The target is a DUF465 domain-containing protein from Candidatus Bathyarchaeota archaeon.

Target sequence: MSALMAGDKRVEREYRRLLKERDRLVDELRDLKKRYEKGEMDEETYQRNRYDLERRIVEVMDRITQLKFLLGAG

Starting minibinder: NKIKSLFDKDDIEFLMSIFMAVVEFINKIKNPKEILELFEEFKEFLEELAKKNGSSLFKIMSEKLEKKIKPKLKQ

Folding the sequences together gives this model.
């Protein structure tokens, strides 16, 4: 049925969007670390922002694994 | 020591690869005892990394993996 194939394409688009979001979050974390090492923020702000980014990265990766298996390799 | 040097360089990408691999094995493995053995080996590894790096990422990953494994252990 056409609706089922449309659902597959939506899952594939979300999977690819999450891959890009994961990459963006990792870039933000690396940038955050560089700014801290340059002395541009205090330790408390760095640790708080780092924890938030790390949590978001794990949630995105978990979602990616779920969609990867839905797409049929798993 | 080789592993320690690698983690100082690109820990995030390495940890993401390990997390993805472990989740993939958990989804494919149907035997709860094999899943438990895999998780315990990686839990020890992740705890050691957390001690060295002070990063919450290892703890967050371990907690997420534990939540995925618990339902399978009760089957």
């Amino acid at each position: 049925m056409s609706a089922l194939m449309a659902g597959d394409k939506r899952v594939e688009r979300e999977y690819r969007r999450l891959l890009k979001e994961r990459d963006r979050l990792v870039d933000e974390l690396r940038d955050l670390k560089k700014r801290y090492e340059k002395g541009e923020m205090d330790e408390e702000t760095y640790q708080r922002n780092r924890y938030d980014l790390e949590r978001r990265i794990v949630e995105v990766m978990d979602r990616i694994t779920q969609l990867k298996f839905l797409l049929g390799a798993g | 020591n080789k592993i320690k040097s690698l983690f100082d360089k690109d820990d995030i990408e390495f940890l993401m690869s390990i997390f993805m691999a472990v989740v993939e094995f958990i989804n494919k493995i149907k035997n709860p005892k094999e899943i438990l053995e895999l998780f315990e080996e990686f839990k020890e590894f992740l705890e050691e990394l957390a001690k060295k790096n002070g990063s919450s990422l290892f703890k967050i990953m371990s907690e997420k993996l534990e939540k995925k494994i618990k339902p399978k252990l009760k089957q």

Every structure and outcome here is computed, and no binding has been measured in an assay.

Q: What happens when the binder takes the swap K68Q?

A: The result is a predicted loss. K68, on the binder's third helix, forms a salt bridge with target D62, which neutral glutamine cannot do. The variant has no reliable placement on the target, so the lost charge is only a likely cause. The starting design stays.

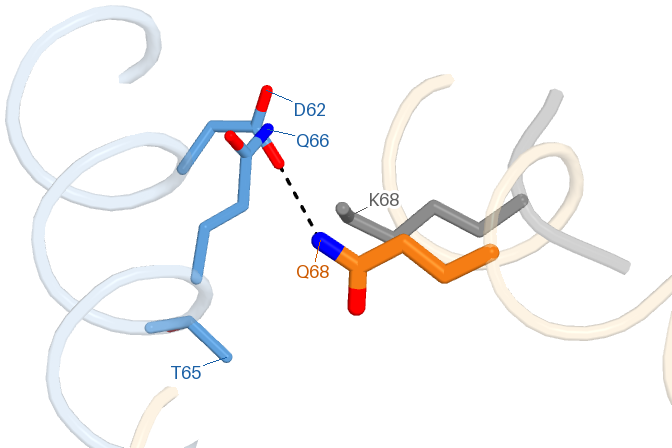
Binder K68Q near target D62, T65 and Q66, with the old side chain gray, the new one orange and target residues blue. The close-ups each come from a single predicted structure, whose polar contacts are dashed; some don't hold up in repeat predictions, and the text doesn't count them.

Q: How does I60L, on the same helix, fare?

A: It gives a predicted gain and is kept. Isoleucine rests against target Y51, E54, R55 and V58, while leucine contacts only R55 and V58. Binder F19 also reaches target T65. Leucine may fit the surface better or favor the helix more strongly.

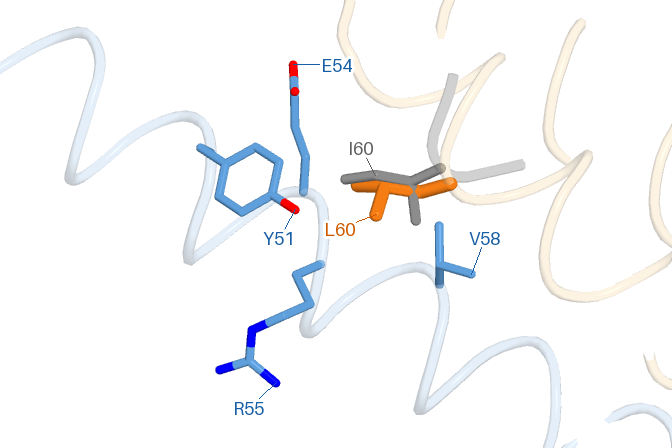
Binder I60L with target Y51, E54, R55 and V58.

Q: What comes of I3L+F19H+S55W?

A: The loss in predicted binding is large, and the step is dropped. In the best design so far, I3 has no lasting target contact, F19 on the first helix lies against target M61 and T65, and loop residue S55 hydrogen-bonds to target E54. Polar histidine or bulky tryptophan could disrupt these contacts, but the variant's position is uncertain and neither swap is tested alone.

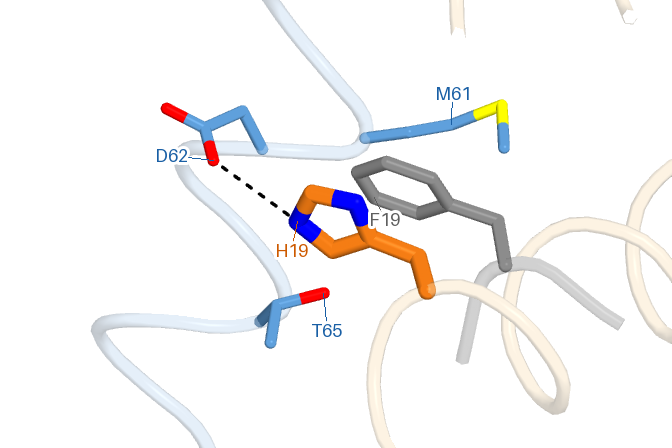
Binder F19H with target M61, D62 and T65.

Q: Binder L57 sits against target E54, so what does L57R do?

A: It is predicted to destabilize the complex severely, and leucine stays. Arginine might pair with that glutamate, but no dependable complex emerges. Target I57 and V58 are close by, so the spot probably suits a hydrophobic side chain better than a long, charged one.

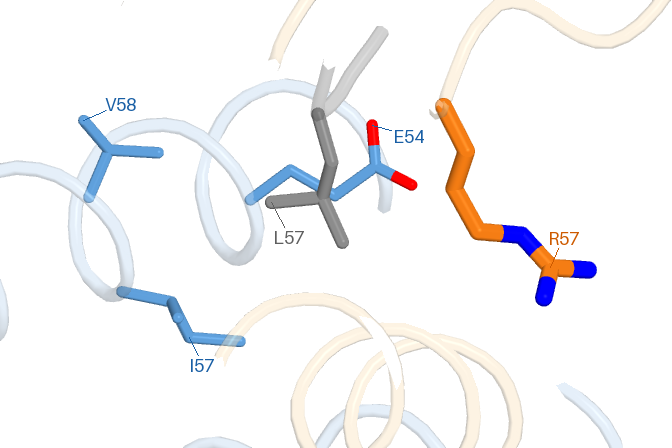
Binder L57R, overlaid on the earlier design's pose, with target E54, I57 and V58.

Q: What about S5D+F19Y?

A: This is a better predicted binder, and both swaps carry forward. Y19 keeps the ring against target T65 and trades contact with target M61 for packing and a hydrogen bond with D62. D5 only grazes target K33, where serine had no steady contact. Elsewhere, binder E13 pairs with target R22, and M16 and L57 reach target I64 and I57, while binder E24 and K64 lose salt bridges. The tyrosine hydroxyl is a plausible contributor, though it is not isolated.

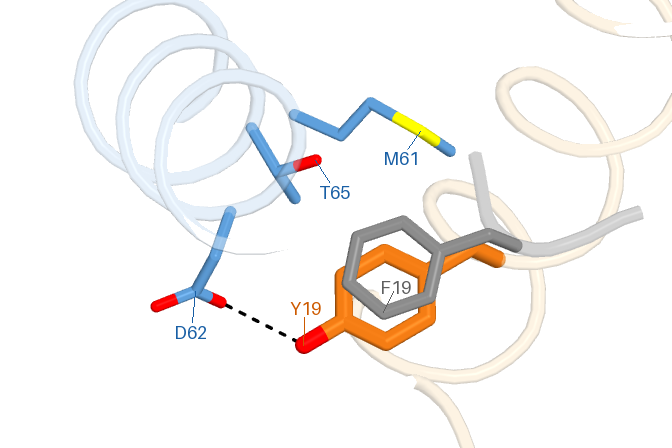
Binder F19Y with target M61, D62 and T65.

Q: How does I12M change things on the first helix?

A: It is computed to be unfavorable and is discarded. Isoleucine leans on target R22, whereas methionine contacts target V26 and I57. Those partners look suitable, so the contacts do not explain the loss.

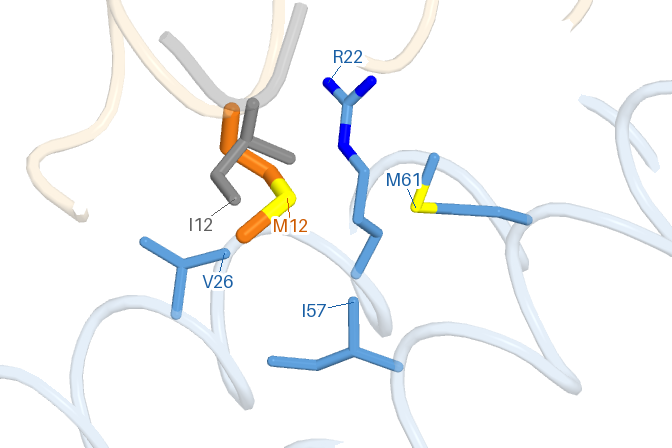
Binder I12M with target R22, V26, I57 and M61.

Q: What is the effect of M16Q?

A: It brings a large predicted gain and joins the best design so far. Like methionine, glutamine nestles against target M61 and I64, but it also hydrogen-bonds to target R22, T65 and the backbone of M61. Its amide appears to satisfy polar groups around a hydrophobic patch while preserving the packing. The gain comes even though binder E13 loses its bridge to target R22 and ends up near the like-charged D23.

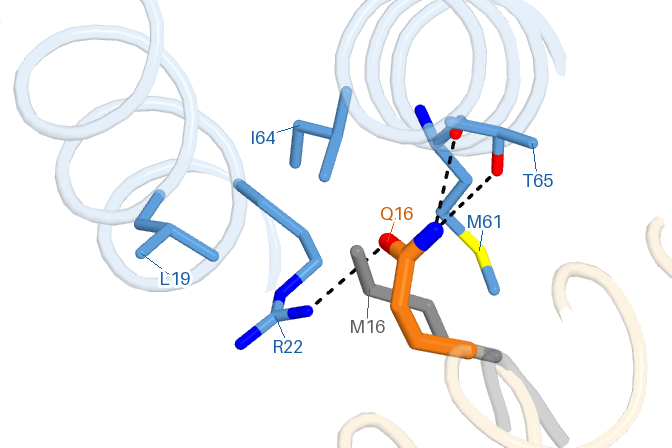
Binder M16Q with target L19, R22, M61, I64 and T65.

Q: One helical turn along, what does M20E do?

A: Predicted binding is essentially unchanged, so methionine stays. M20 contacts target I64, T65 and K68. Glutamate gives up I64 and forms a salt bridge with K68, perhaps an even trade.

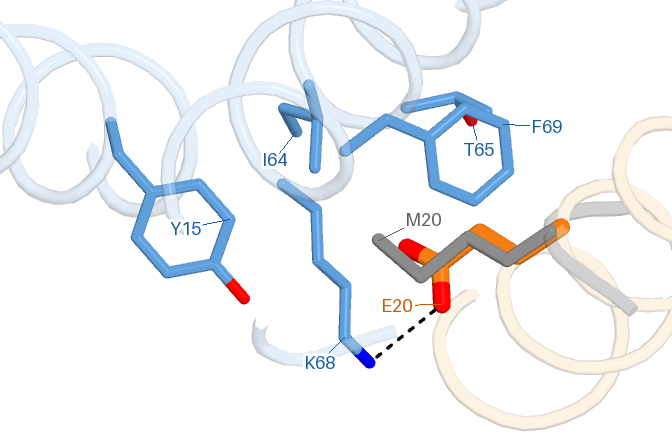
Binder M20E with target Y15, I64, T65, K68 and F69.

Q: How does E13G+K64R compare?

A: It is level by the score and is not kept. Glycine removes the negative charge near target D23 and just brushes R22. R64 retains lysine's contact with target D62, adds V58 and forms a salt bridge with E59. These apparent benefits may be offset by glycine's tendency to weaken a helix.

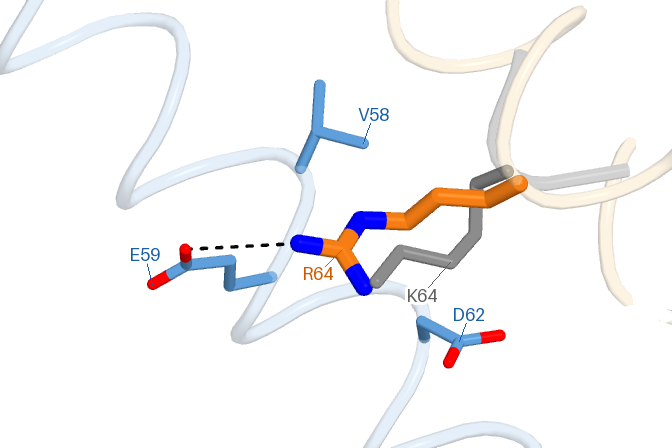
Binder K64R with target V58, E59 and D62.

Q: What follows from E13Y+N53S+G54D?

A: The step is predicted to stabilize the complex, and all three swaps are kept. Y13 replaces the like-charge pairing with a ring that lies against target R22 and D23 and hydrogen-bonds to D23. In the loop, position 53 loses a faint contact with target R50, and position 54 keeps one. Binder K9 and I12 also reach target V26 and I57. Tyrosine seems the likeliest source of the gain, but the swaps come together.

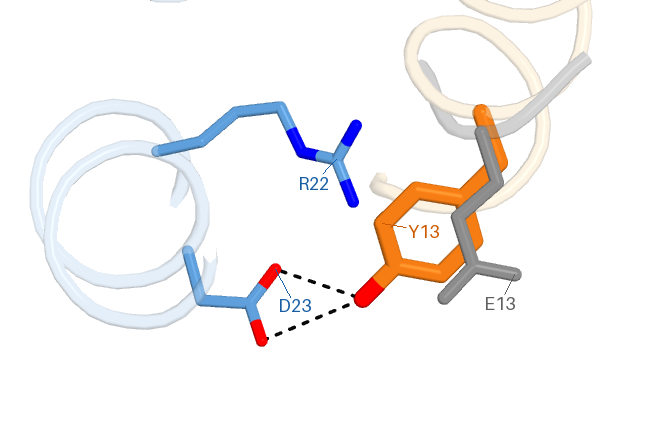
Binder E13Y with target R22 and D23.

Q: Where does F7A+K9E+N27K lead?

A: It yields a poorer predicted binder and is set aside. K9 contacts target D23 and V26 and forms a salt bridge with D27, whereas E9 pairs with target R30. Position 7 makes only glancing contacts either way, and K27 sits more firmly against target F69 than asparagine does. Binder I12 loses target R22, and binder M61 loses target V58. Reversing the charge beside two aspartates may hurt, though the blame cannot be assigned.

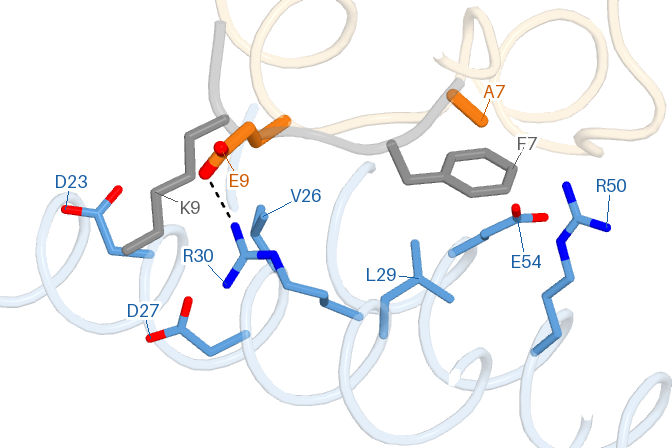
Binder K9E+F7A with target D23, V26, D27, L29, R30, R50 and E54.

Q: What does M20Q make of position 20?

A: The prediction hardly moves, and M20 remains. Methionine now contacts target T65, K68 and F69, and glutamine keeps the first two. This position seems to accept long side chains of differing polarity.

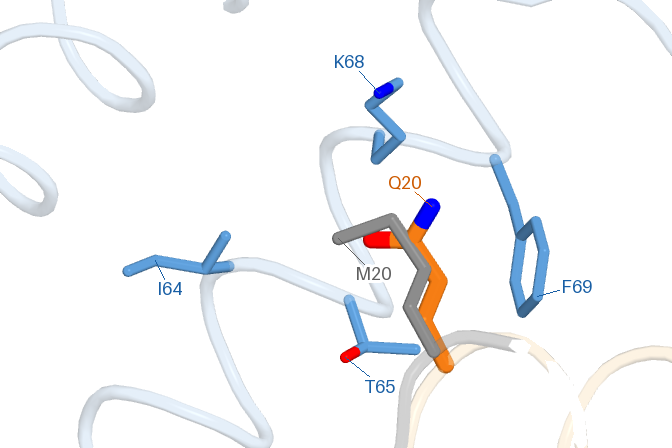
Binder M20Q with target I64, T65, K68 and F69.

Q: How does E24G+S56A+L65I turn out?

A: It is far inferior by the score and is dropped. Binder E24 rests on target F69, S56 contacts target Y51 and makes a backbone-mediated hydrogen bond with E54, and L65 has no steady partner. The variant cannot be placed with confidence. Glycine could loosen the first helix, or alanine could remove a serine cap from the third, but the cause is unresolved.

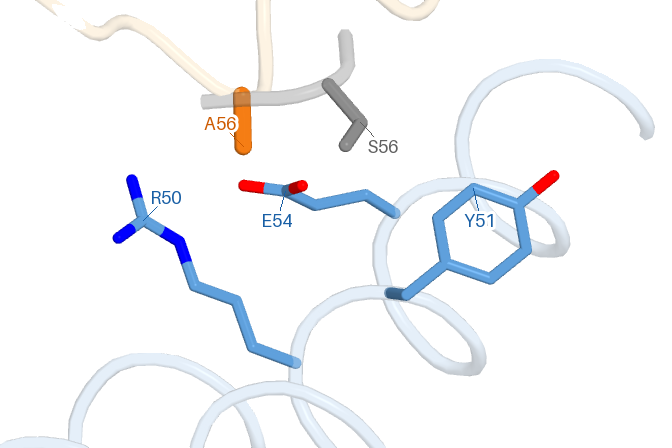
Binder S56A, overlaid on the earlier design's pose, with target R50, Y51 and E54.

Q: And the loop swap N31D?

A: It is neutral for predicted binding and is not adopted. Neither residue makes lasting contact with the target, so the added charge probably has little to act on.

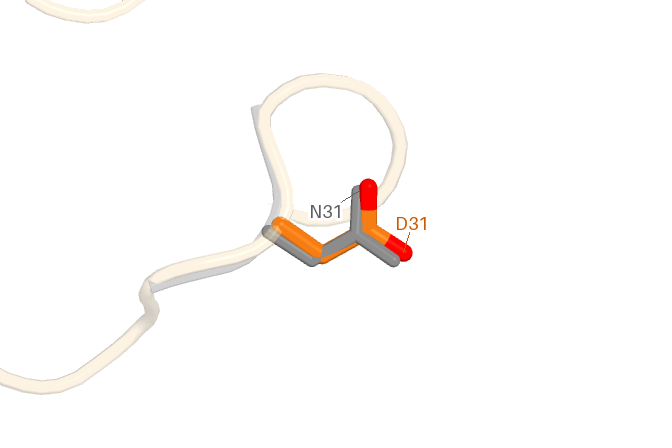
Binder N31D, with no target residue near enough to draw.

Q: What does L15Q do on the first helix?

A: It causes a large predicted loss, so leucine is retained. Both side chains only skim target M61, yet binder K9 loses target V26 and D27, and I12 loses target I57. L15 may support the binder's own hydrophobic core, holding this helix in position in a way glutamine cannot.

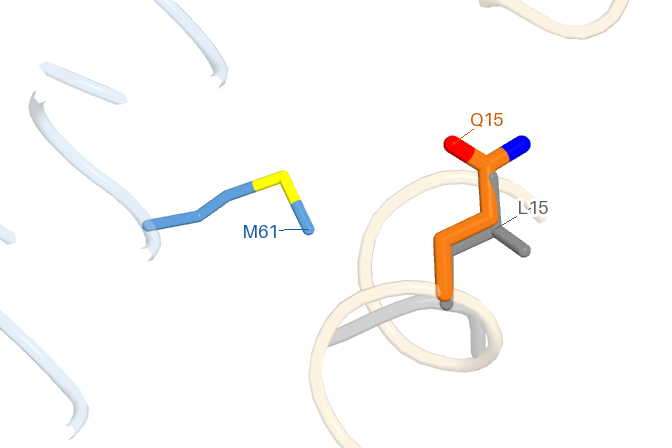
Binder L15Q with target M61.

Q: What happens at the binder's tip with N1S?

A: The computed outcome is about the same, and N1 stays. Neither residue engages the target steadily, and a new contact between binder L57 and target V58 brings no clear benefit.

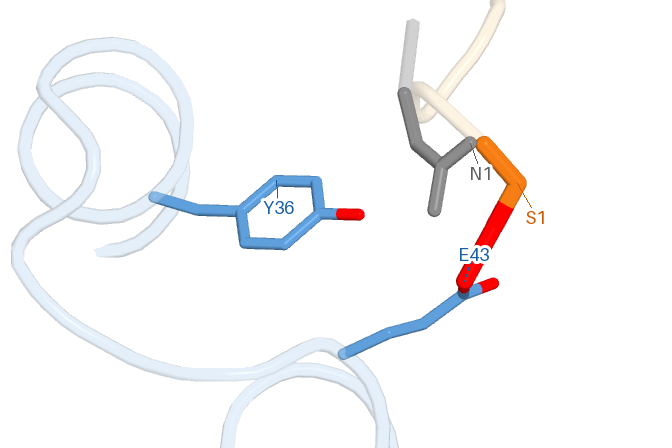
Binder N1S with target Y36 and E43.

Q: What is the outcome of I3L+F7E+M20E?

A: There is no clear predicted gain or loss, and none of the swaps is kept. Position 3 remains without a stable partner. Where F7 grazes target V26, E7 contacts L29 and R30 and forms a salt bridge with K33. E20 again pairs with target K68 but gives up F69. Such exposed salt bridges may add little because water competes for the charges.

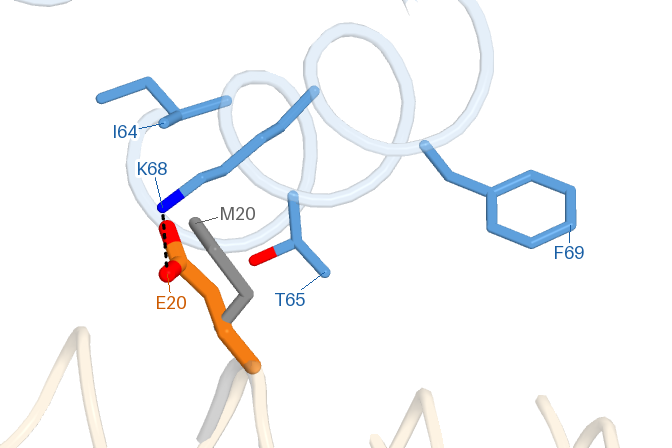
Binder M20E with target I64, T65, K68 and F69.

Q: How does Y13F compare?

A: Predicted binding holds about steady, and tyrosine stays. Phenylalanine loses the hydrogen bond to target D23 and only brushes R22, so that bond appears dispensable. Shedding the negative charge without resorting to glycine may be what matters at position 13.

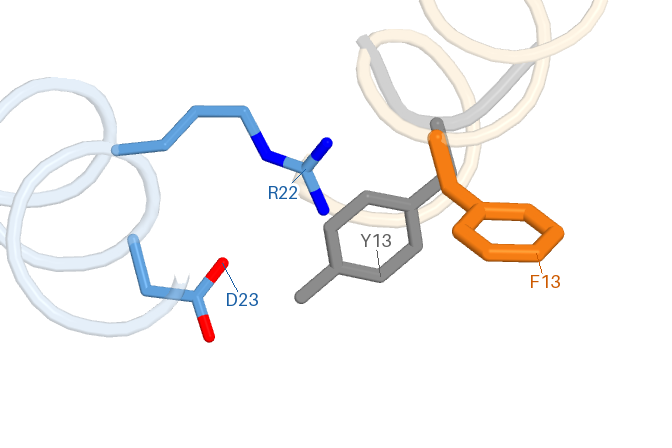
Binder Y13F with target R22 and D23.

Q: What results from Q16L+Y19N+L57V?

A: The step is computed to be strongly unfavorable and is discarded. Leucine cannot make Q16's side-chain hydrogen bonds, asparagine lacks the ring that Y19 lays against target D62 and T65, and valine is shorter than L57, which meets target E54 and I57. With no trustworthy pose, their separate effects are unknown.

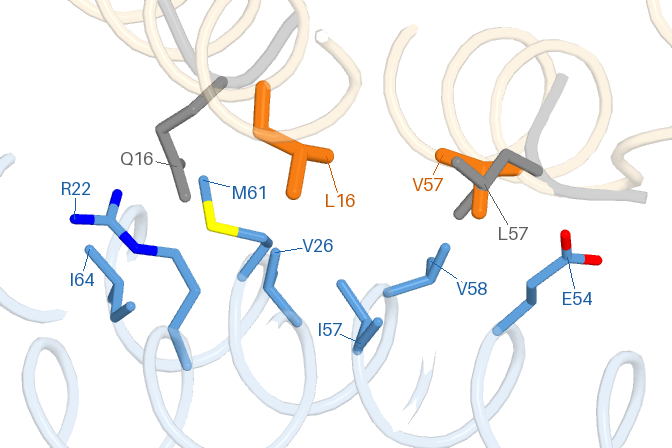
Binder Q16L+L57V with target R22, V26, E54, I57, V58, M61 and I64.

The best design overall carries S5D+E13Y+M16Q+F19Y+N53S+G54D+I60L. It is a far better predicted binder than the start, with a confidently modelled interface.

Final sequence: NKIKDLFDKDDIYFLQSIYMAVVEFINKIKNPKEILELFEEFKEFLEELAKKSDSSLFKLMSEKLEKKIKPKLKQ

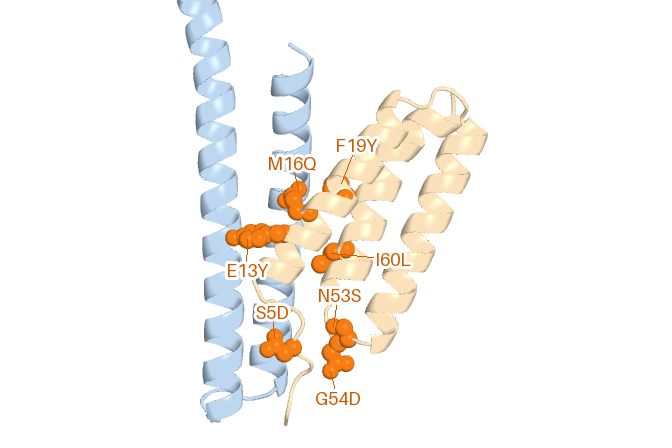
The final complex, with the target pale blue, the binder pale orange and the side chains that differ from the start as orange spheres.

The predictions favor a binder whose first and third helices cover the target's hydrophobic V26, I57, V58, M61 and I64 and satisfy the polar groups around them. The clearest preference is glutamine at binder position 16, which combines packing with hydrogen bonds to target R22, T65 and the M61 backbone. Single swaps also support isoleucine at 12, leucine at 15, 57 and 60, and lysine at 68 facing target D62. Combined steps suggest tyrosine at 19, an uncharged aromatic at 13 and lysine at 9 beside target D27. Binder S55 and S56 hold target E54 in the model, while positions 1, 20 and 31 tolerate the swaps tried.

The predictions disfavor glutamine at 15 or 68 and arginine at 57, and probably acidic residues facing target D23 and D27. Extra salt bridges at the edge of the interface bring no clear computed gain.